Editing a minibinder against a Succinivibrio chaperone

The target is a type III secretion system chaperone from Succinivibrio.

Target sequence: MNAQELIKELGSNLGLELEFSEEHTCALKFGEVTVFFEEYEDKLYLICELGSSVGKEDLFPHLLSENYLGRATANAVLSHDEIKSEFMLHLILQQNITYQQFERILDNFVYTAKKYKNKLTSENMTEIEHEDNLLQVAVLKA

Starting binder sequence: MITVRRDDDRIVIEVDGRTVVVEASGDFSVREEDGAIYIDFDGNEITITRNRDGNWAVAIKYYDDDNRLHYYYILLSDLSQ

The predicted pose of the binder on its target:
Amino acid sequence: MNAQELIKELGSNLGLELEFSEEHTCALKFGEVTVFFEEYEDKLYLICELGSSVGKEDLFPHLLSENYLGRATANAVLSHDEIKSEFMLHLILQQNITYQQFERILDNFVYTAKKYKNKLTSENMTEIEHEDNLLQVAVLKA
Amino acid sequence: MITVRRDDDRIVIEVDGRTVVVEASGDFSVREEDGAIYIDFDGNEITITRNRDGNWAVAIKYYDDDNRLHYYYILLSDLSQ
Repeated sequence: MNAQELIKELGSNLGLELEFSEEHTCALKFGEVTVFFEEYEDKLYLICELGSSVGKEDLFPHLLSENYLGRATANAVLSHDEIKSEFMLHLILQQNITYQQFERILDNFVYTAKKYKNKLTSENMTEIEHEDNLLQVAVLKA
Repeated sequence: MITVRRDDDRIVIEVDGRTVVVEASGDFSVREEDGAIYIDFDGNEITITRNRDGNWAVAIKYYDDDNRLHYYYILLSDLSQ
């Protein structure tokens, strides 16, 4: 399946009509993980921002070690966007994969992204208590 | 049972005892099509739908400041009550 077909099938499984924008991108957020899908040529790119790199340059050697043979990253690539000062995770999918393969790859990518977002935020996370029947979603400003 | 209402600058969506609150100013419109509910406001779209497993989900479709297309997907079974 090509990138368009994979995204349409993903949308169908979520109950949505997912589409690429005119710029060939689509972002899908699950909990605290946002996956950017980018179609370029015959490939589908999975991209996730992992958090700020400001003041964390001492982690660069460890992240390089994590990339070794793709074992710790489920074949995804850890990198640093110097312009945005962000740690990044990406994976490039070849053509001719089934939707079942894509779904498994995406699940592993999201899990890996969660893992590194947690590792790279070495601070104590403040737990936000939820009201029993209410979840607030701050989505958009005019 | 699904309800959609305005509460000040918020759209309050209730589905089977679970609540999703979306910050939105201005008017919104609601339509139903093929078993899904669509809420349009300020160039954005909320979809209330069921996934393949029959579980309710809420998705918010919007464009960010760089004009990139986003879907914020909330599976209601994942919410703590």

All structures and effects on binding here are computed estimates, untested by experiment.

Design 1 makes the binder edits H70→I and S80→P. H70 rests against target A27 and F36, while S80 grazes target E131. Should this pair take priority over the starting binder?

Result: Yes, predicted binding rises, and this becomes the current lead. I70 lies against target T34 and F36, and P80 brushes target L134. Binder R68 gains a salt bridge to target E49, although binder L69 and Y71 lose hydrogen bonds. A branched, nonpolar side chain plausibly suits the surface around target F36, but neither edit is tested alone.

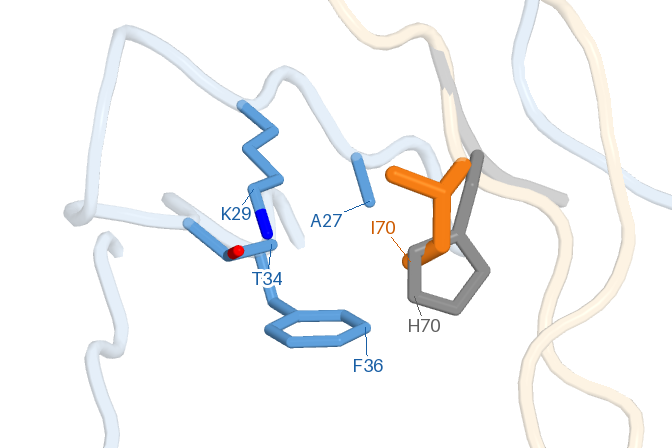
H70→I near target A27, K29, T34 and F36, with the old side chain gray, the new one orange and target residues blue. Here and below, any dashes link polar atoms that lie close in one sampled model; some don't hold up in repeat predictions, and the text doesn't count them.

Design 2 makes R50→G and Y62→V. R50 skims target L14 and G15, and Y62 leans on target L140. Good idea or bad idea for binding?

Result: Bad idea; predicted binding drops. G50 keeps its faint contacts, but V62 has no lasting partner and the binder shifts. Valine may be too short to replace the ring, and glycine may loosen its strand.

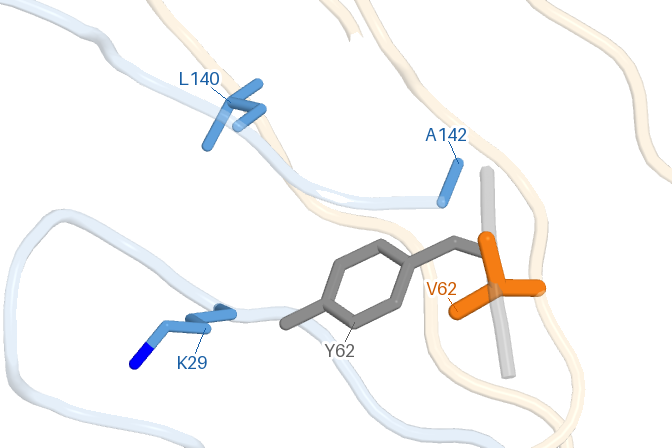
Y62→V with target K29, L140 and A142.

Design 3 combines V22→L, Y62→R and I70→M. V22 and Y62 both touch target L140, and I70 covers target T34 and F36. Does the binder attach better afterward?

Result: No, it is predicted to attach far less well. It repositions, L22 and R62 both leave target L140, and M70 trades target T34 for A27. Losing nonpolar cover on that leucine is a likely cost.

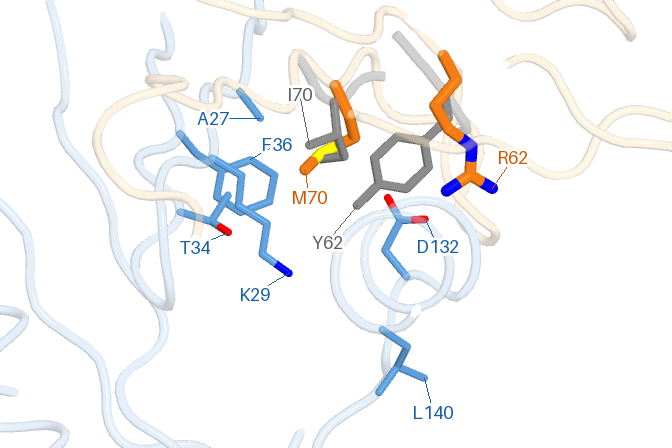
I70→M and Y62→R with target A27, T34, F36 and L140.

Design 4 carries N44→L, I60→N and L79→V. N44 and I60 sit against target L140, and L79 against target Q136. Is it worth prioritizing?

Result: No, modelled binding falls sharply. L44 moves to target A142, and V79 only grazes target Q136. N60 stays on target L140 and hydrogen-bonds to the target's K141 backbone. That bond may not repay the cost of placing a polar amide against a leucine.

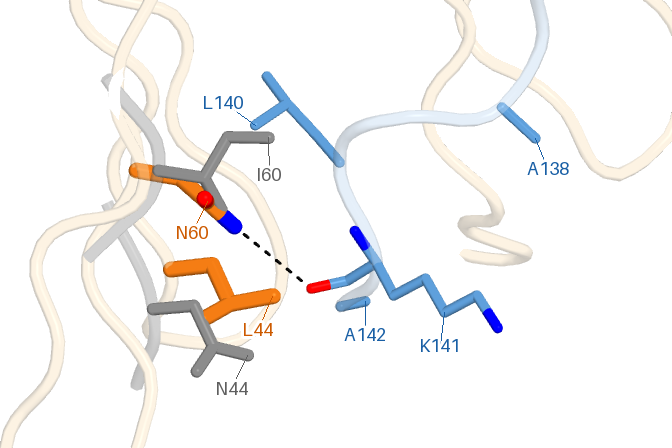
I60→N and N44→L with target A138, L140, K141 and A142.

Design 5 makes V22→S and R52→G. V22 touches target L140, while R52 packs and hydrogen-bonds with target N13 and forms a salt bridge to target E103. Is this a good move?

Result: No, expected affinity drops. The binder moves, S22 loses its contact, and G52 retains only a backbone bond to target N13. Both edits remove interacting side chains, so either could be responsible.

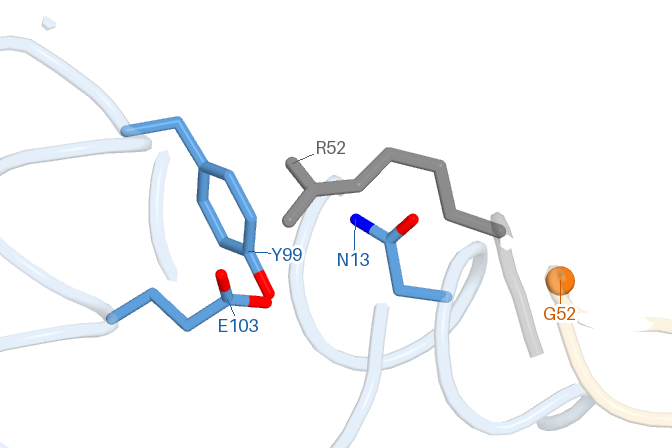
R52→G with target N13, Y99 and E103.

Design 6 introduces E23→P, Y63→W and D65→L. Only E23 has a steady partner, target V139. Is attachment any stronger?

Result: No, it is predicted to be about as before. P23 brushes target V137, while W63 and L65 stay clear of the interface, where their added nonpolar surface presumably has nothing to work on.

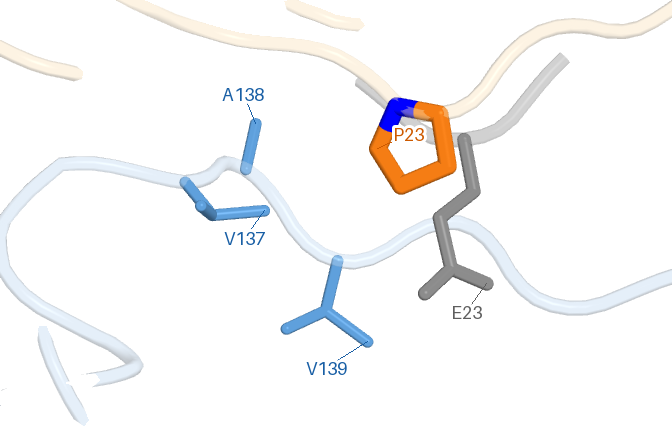
E23→P with target V137, A138 and V139.

Design 7 makes A59→L, D64→E and L79→V. A59 sits on target L16, D64 skims target F36, and L79 touches target Q136. Should it move up the list for making?

Result: No, predicted binding falls steeply, and no reliable bound arrangement emerges. Leucine may be too large for the space beside target L16, though L79→V is also shared with design 4.

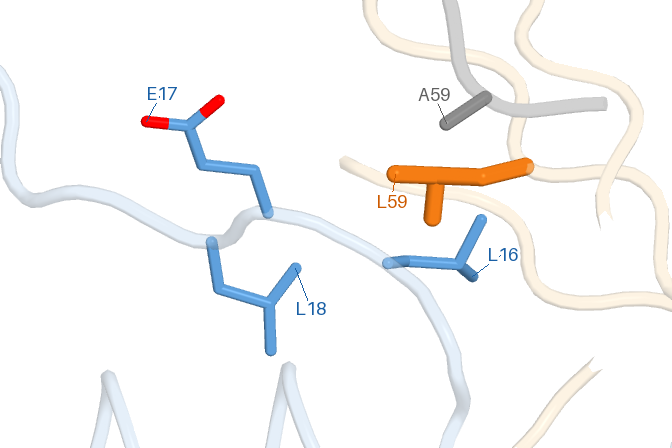
A59→L with target L16, E17 and L18.

Design 8 combines E23→L, R68→E and Y72→W. E23 touches target V139, and Y72 target K29 and A138. R68 rests on target F36 and pairs with target E49, despite the like charge of target K84 nearby. Good or bad for binding?

Result: Bad; computed affinity drops greatly. In the shifted complex, L23 loses contact and W72 keeps only target K29. E68 stays on target F36 but cannot pair with the acidic target E49. That charge reversal and the bulkier ring are both plausible costs.

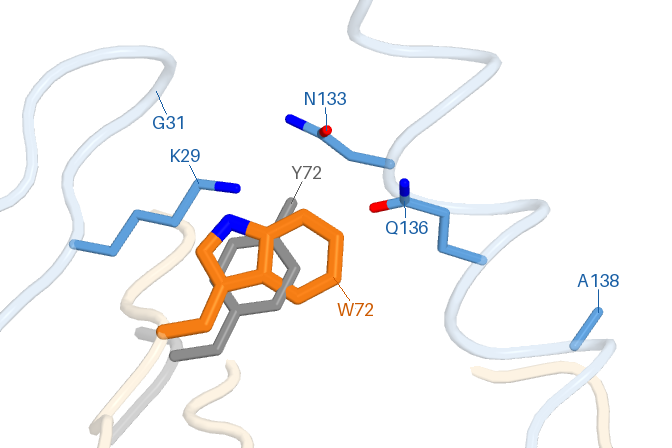
Y72→W with target K29, Q136 and A138.

Design 9 makes I60→V, Y71→K and P80→H. I60 touches target L140, and P80 grazes target L134. Y71 lies on target L18, its backbone bonded to target A27 and K29. Does the binder hold on better?

Result: No, it is expected to hold far less well, and its placement becomes uncertain. Lysine may bring an unwelcome charge among the target's leucines, while valine offers less nonpolar bulk.

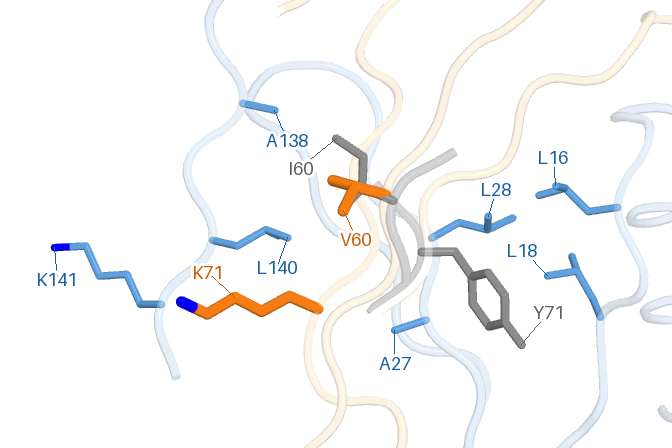
Y71→K and I60→V laid onto the earlier design's pose, with target L16, L18, L28 and L140.

Design 10 carries V20→K and A59→N. V20 has no steady target contact, and A59 meets target L16. Does this pair deserve priority?

Result: No, predicted binding falls a long way. K20 finds no partner. N59 still meets target L16, but the binder is displaced: its T47 leaves that leucine and its Y73 loses a hydrogen bond to target L14. Together with design 7, this suggests little room at position 59.

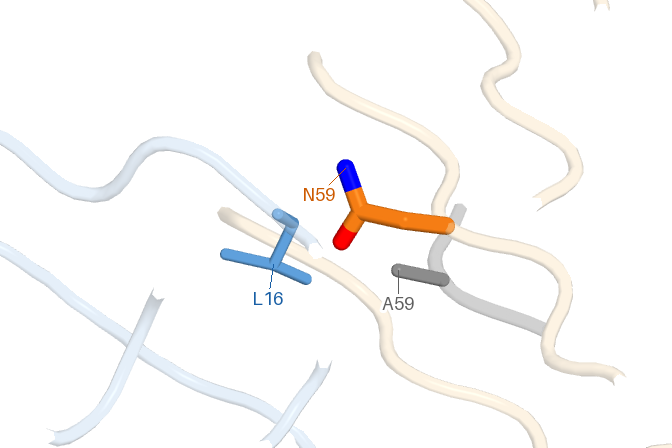
A59→N with target L16.

Design 11 makes N51→L and D66→E. N51 rests on target L14, and D66 has no lasting contact. A good idea or a bad one?

Result: A bad one; modelled binding drops heavily. E66 gains a salt bridge to target K84, but L51 only skims target L14 and G15. As the binder shifts, its R52 loses packing and a backbone bond with target N13, and its T47 leaves target L16. The disturbance apparently outweighs the new charge pair.

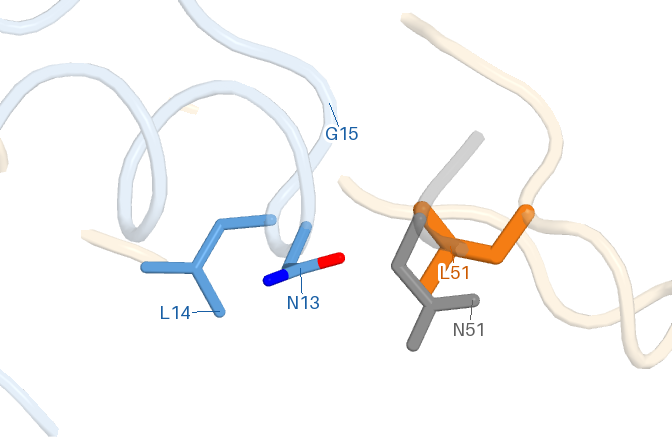
N51→L with target N13, L14 and G15.

Design 12 combines G26→S, Y71→I and Y72→P. G26 makes no steady contact, Y71 lies on target L18, and Y72 touches target K29 and A138. Does attachment improve?

Result: No, it is predicted to weaken. S26 stays out of contact. I71 keeps its backbone bonds and packs against target L28, and P72 meets target K29 and L140. The binder moves, and its R68 loses the salt bridge to target E49. Proline, rigid and lacking a backbone NH, may distort this strand.

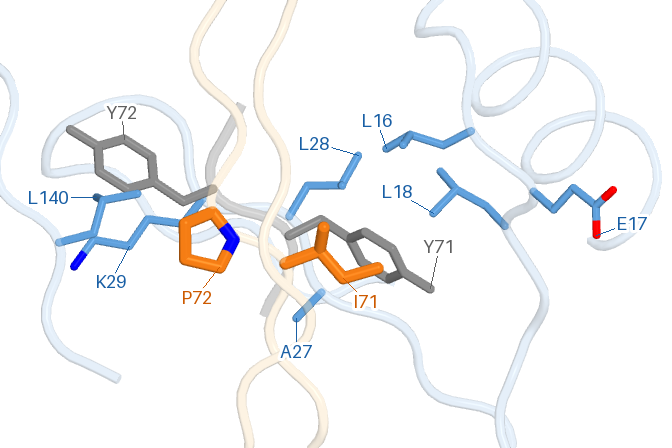
Y71→I and Y72→P with target L18, A27, L28, K29 and L140.

Design 13 makes I60→L, Y71→I and Y72→A. I60 touches target L140, Y71 target L18, and Y72 target K29 and A138. Should it be prioritized?

Result: Yes, predicted binding rises, and all three edits enter the current lead. L60 spans target L140 and A142, I71 packs against target L28, and A72 keeps target K29. The binder resettles, with its T19 touching target V137 and backbone-bonded to target A138, and its V20 against target L140. Removing the ring at 72 may let the target's tail lie closer. Since design 12 also has I71, that edit does not ensure a gain.

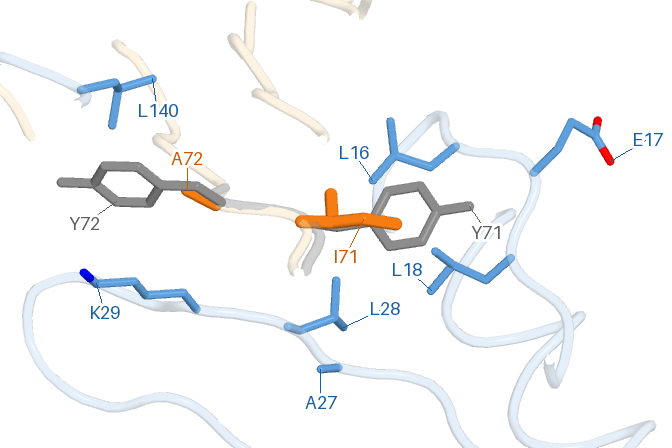
Y71→I and Y72→A with target L18, A27, L28, K29 and L140.

Design 14 carries L69→K and P80→A. L69 grazes target A27, and P80 target Q136. Helpful or harmful?

Result: Neither; expected binding holds steady, and the current lead stays. K69 remains peripheral. A80 touches target L134 and Q136 and forms a backbone bond to target L135. The contacts do not explain why this brings no gain.

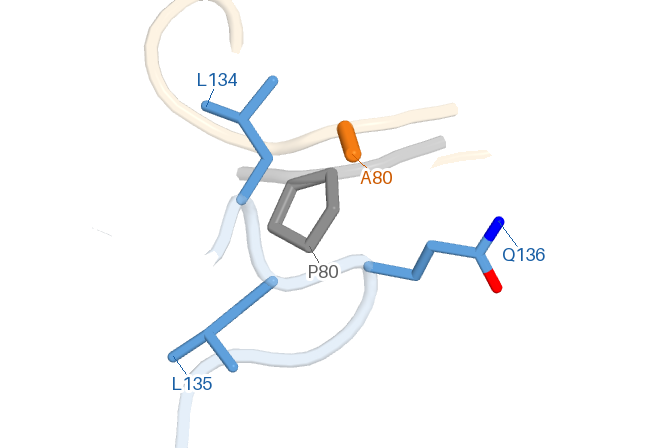
P80→A with target L134, L135 and Q136.

Design 15 makes N51→S, L69→V and Y73→F. N51 touches target L14, and L69 skims target A27. Y73 nestles among target L14, L16 and F30, hydrogen-bonding to the target backbone at L14 and K29. Does the binder grip better?

Result: No, its predicted grip is far weaker. S51 and V69 keep similar contacts, and F73 adds target L28 but loses both hydrogen bonds. Binder T49 stops packing on target G15, while binder D66 gains a salt bridge to target K84. The missing hydroxyl, which could tie the ring to the target's L14 backbone, is the likeliest cost, though it is not tested alone.

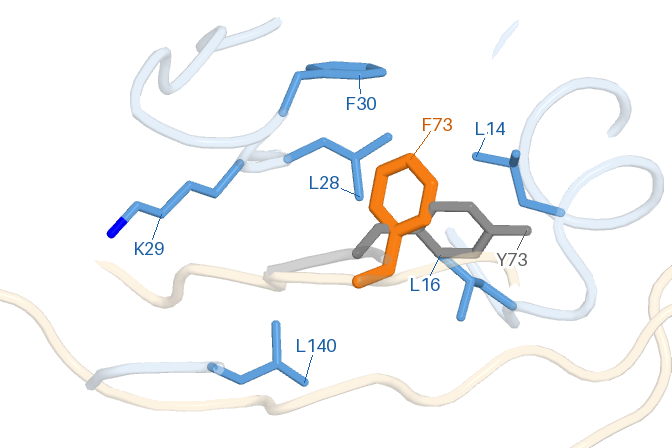
Y73→F with target L14, L16, L28, K29 and F30.

Design 16 combines R52→K and L69→T. R52 now forms a salt bridge to target E9 and hydrogen bonds to target S12 and N13, while L69 brushes target A27. Is there reason to prioritize it?

Result: None in particular; computed binding is about unchanged. T69 stays marginal, and K52 gives up target E9 and S12 but keeps its packing and bonds with target N13, which appears to be the more important partner.

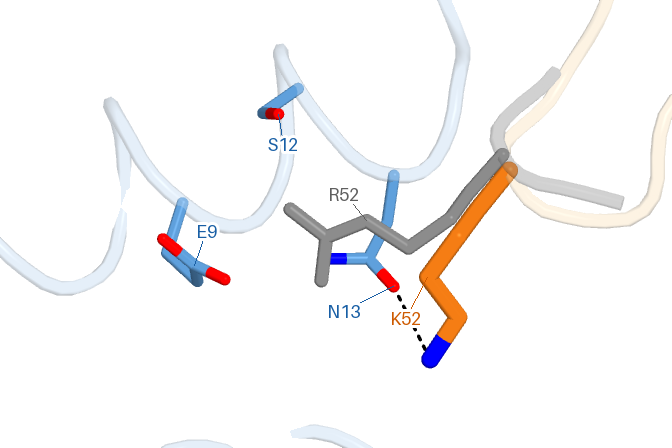
R52→K with target E9, S12 and N13.

Design 17 makes E23→D, G43→V and R52→K. E23 is backbone-bonded to target L140 and touches target K141, G43 has no steady contact, and R52 engages target E9, S12 and N13. Good idea or bad idea?

Result: Neither, really; predicted affinity holds. D23 bonds instead to target L134 and Q136, V43 finds no partner, and binder T19 leaves target V137. K52 keeps only packing and a backbone bond with target N13. The target's tail seems able to settle in more than one way.

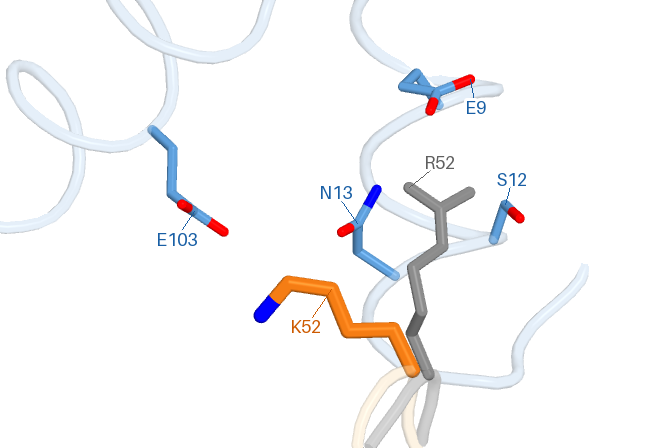
R52→K with target E9, S12, N13 and E103.

Design 18 carries V22→M, E23→L and Y62→F. V22 touches target L140, E23 target L140 and K141, and Y62 target A142. Does it attach more firmly?

Result: No, modelled attachment is much weaker. The binder shifts, M22 and L23 lose contact, and F62 meets target K29. Binder T19 and V21 both lose backbone bonds to target A138, suggesting that the tail peels away from this strand.

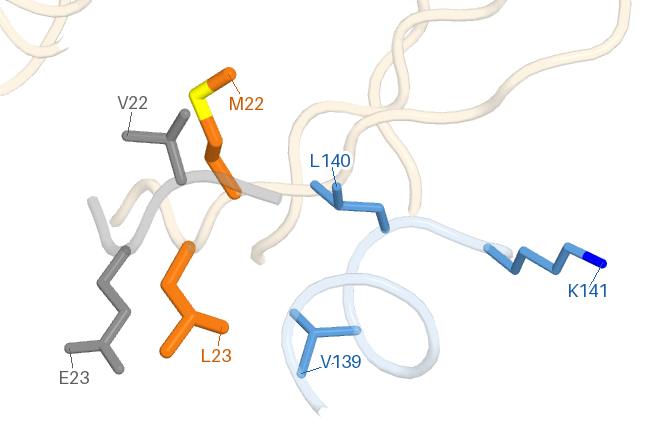
E23→L and V22→M with target V139, L140 and K141.

Design 19 makes V21→I and I74→V. V21 touches target V137 and is backbone-bonded to target A138 and L140, while I74 rests on target L140. Should this pair get priority?

Result: No particular reason; predicted binding is about the same. I21 preserves its contacts, and V74 touches target A138 as well as L140. Both swaps keep a branched, strand-favoring side chain, which probably explains the tolerance.

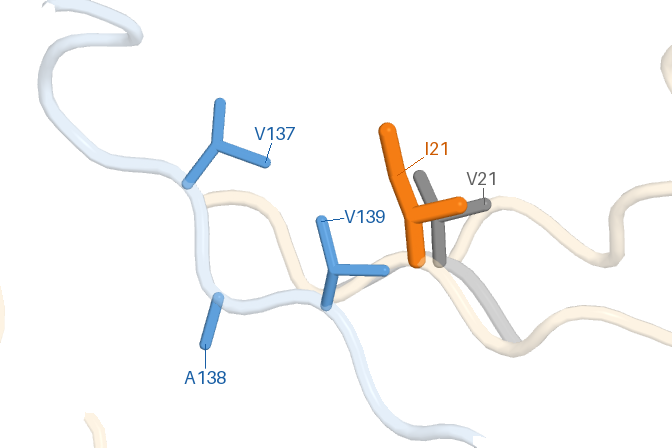
V21→I with target V137, A138 and V139.

The best overall is design 13, which carries I60→L, H70→I, Y71→I, Y72→A and S80→P. It is predicted to bind far better than the starting binder, with a confidently modelled interface.

Final binder sequence: MITVRRDDDRIVIEVDGRTVVVEASGDFSVREEDGAIYIDFDGNEITITRNRDGNWAVALKYYDDDNRLIIAYILLSDLPQ

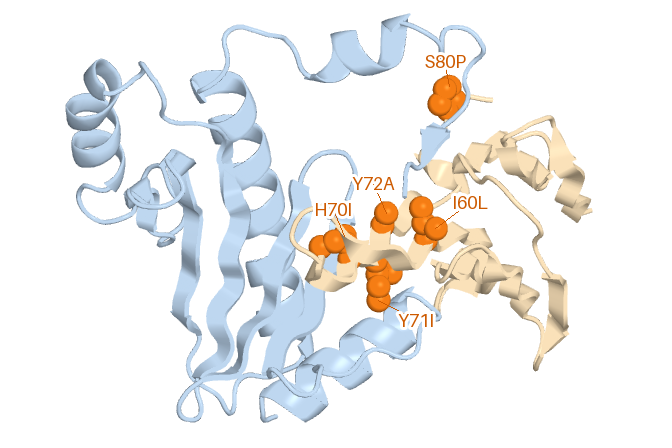
The final complex, with the target pale blue, the binder pale orange and side chains that differ from the start as orange spheres.

The predictions favor a binder that pairs backbone to backbone with the target along two stretches: binder 71 and 73 with target A27 and K29, and binder 19 to 23 with target A138 and L140. They favor branched nonpolar side chains at binder 70 and 71, against target F36 and L28, alanine at 72, and nonpolar cover for target L140 from binder V20, V22, L60 and I74, with Y62 beside target A142.

Around target L14 and L16, the favored binder residues are tyrosine at 73, a small alanine at 59, and the original T47, T49 and N51. Arginine or lysine serves at binder 52 against target N13, and arginine at 68 complements target E49. Binder positions 69 and 80 appear more forgiving.

Because the edits come in groups, the warnings are inferences. The predictions argue against enlarging binder 59, replacing V22, placing leucine at 23 or 51, putting polar or charged groups at 60 or 71, reversing the charge at 68, using proline or tryptophan at 72, and removing the hydroxyl of Y73.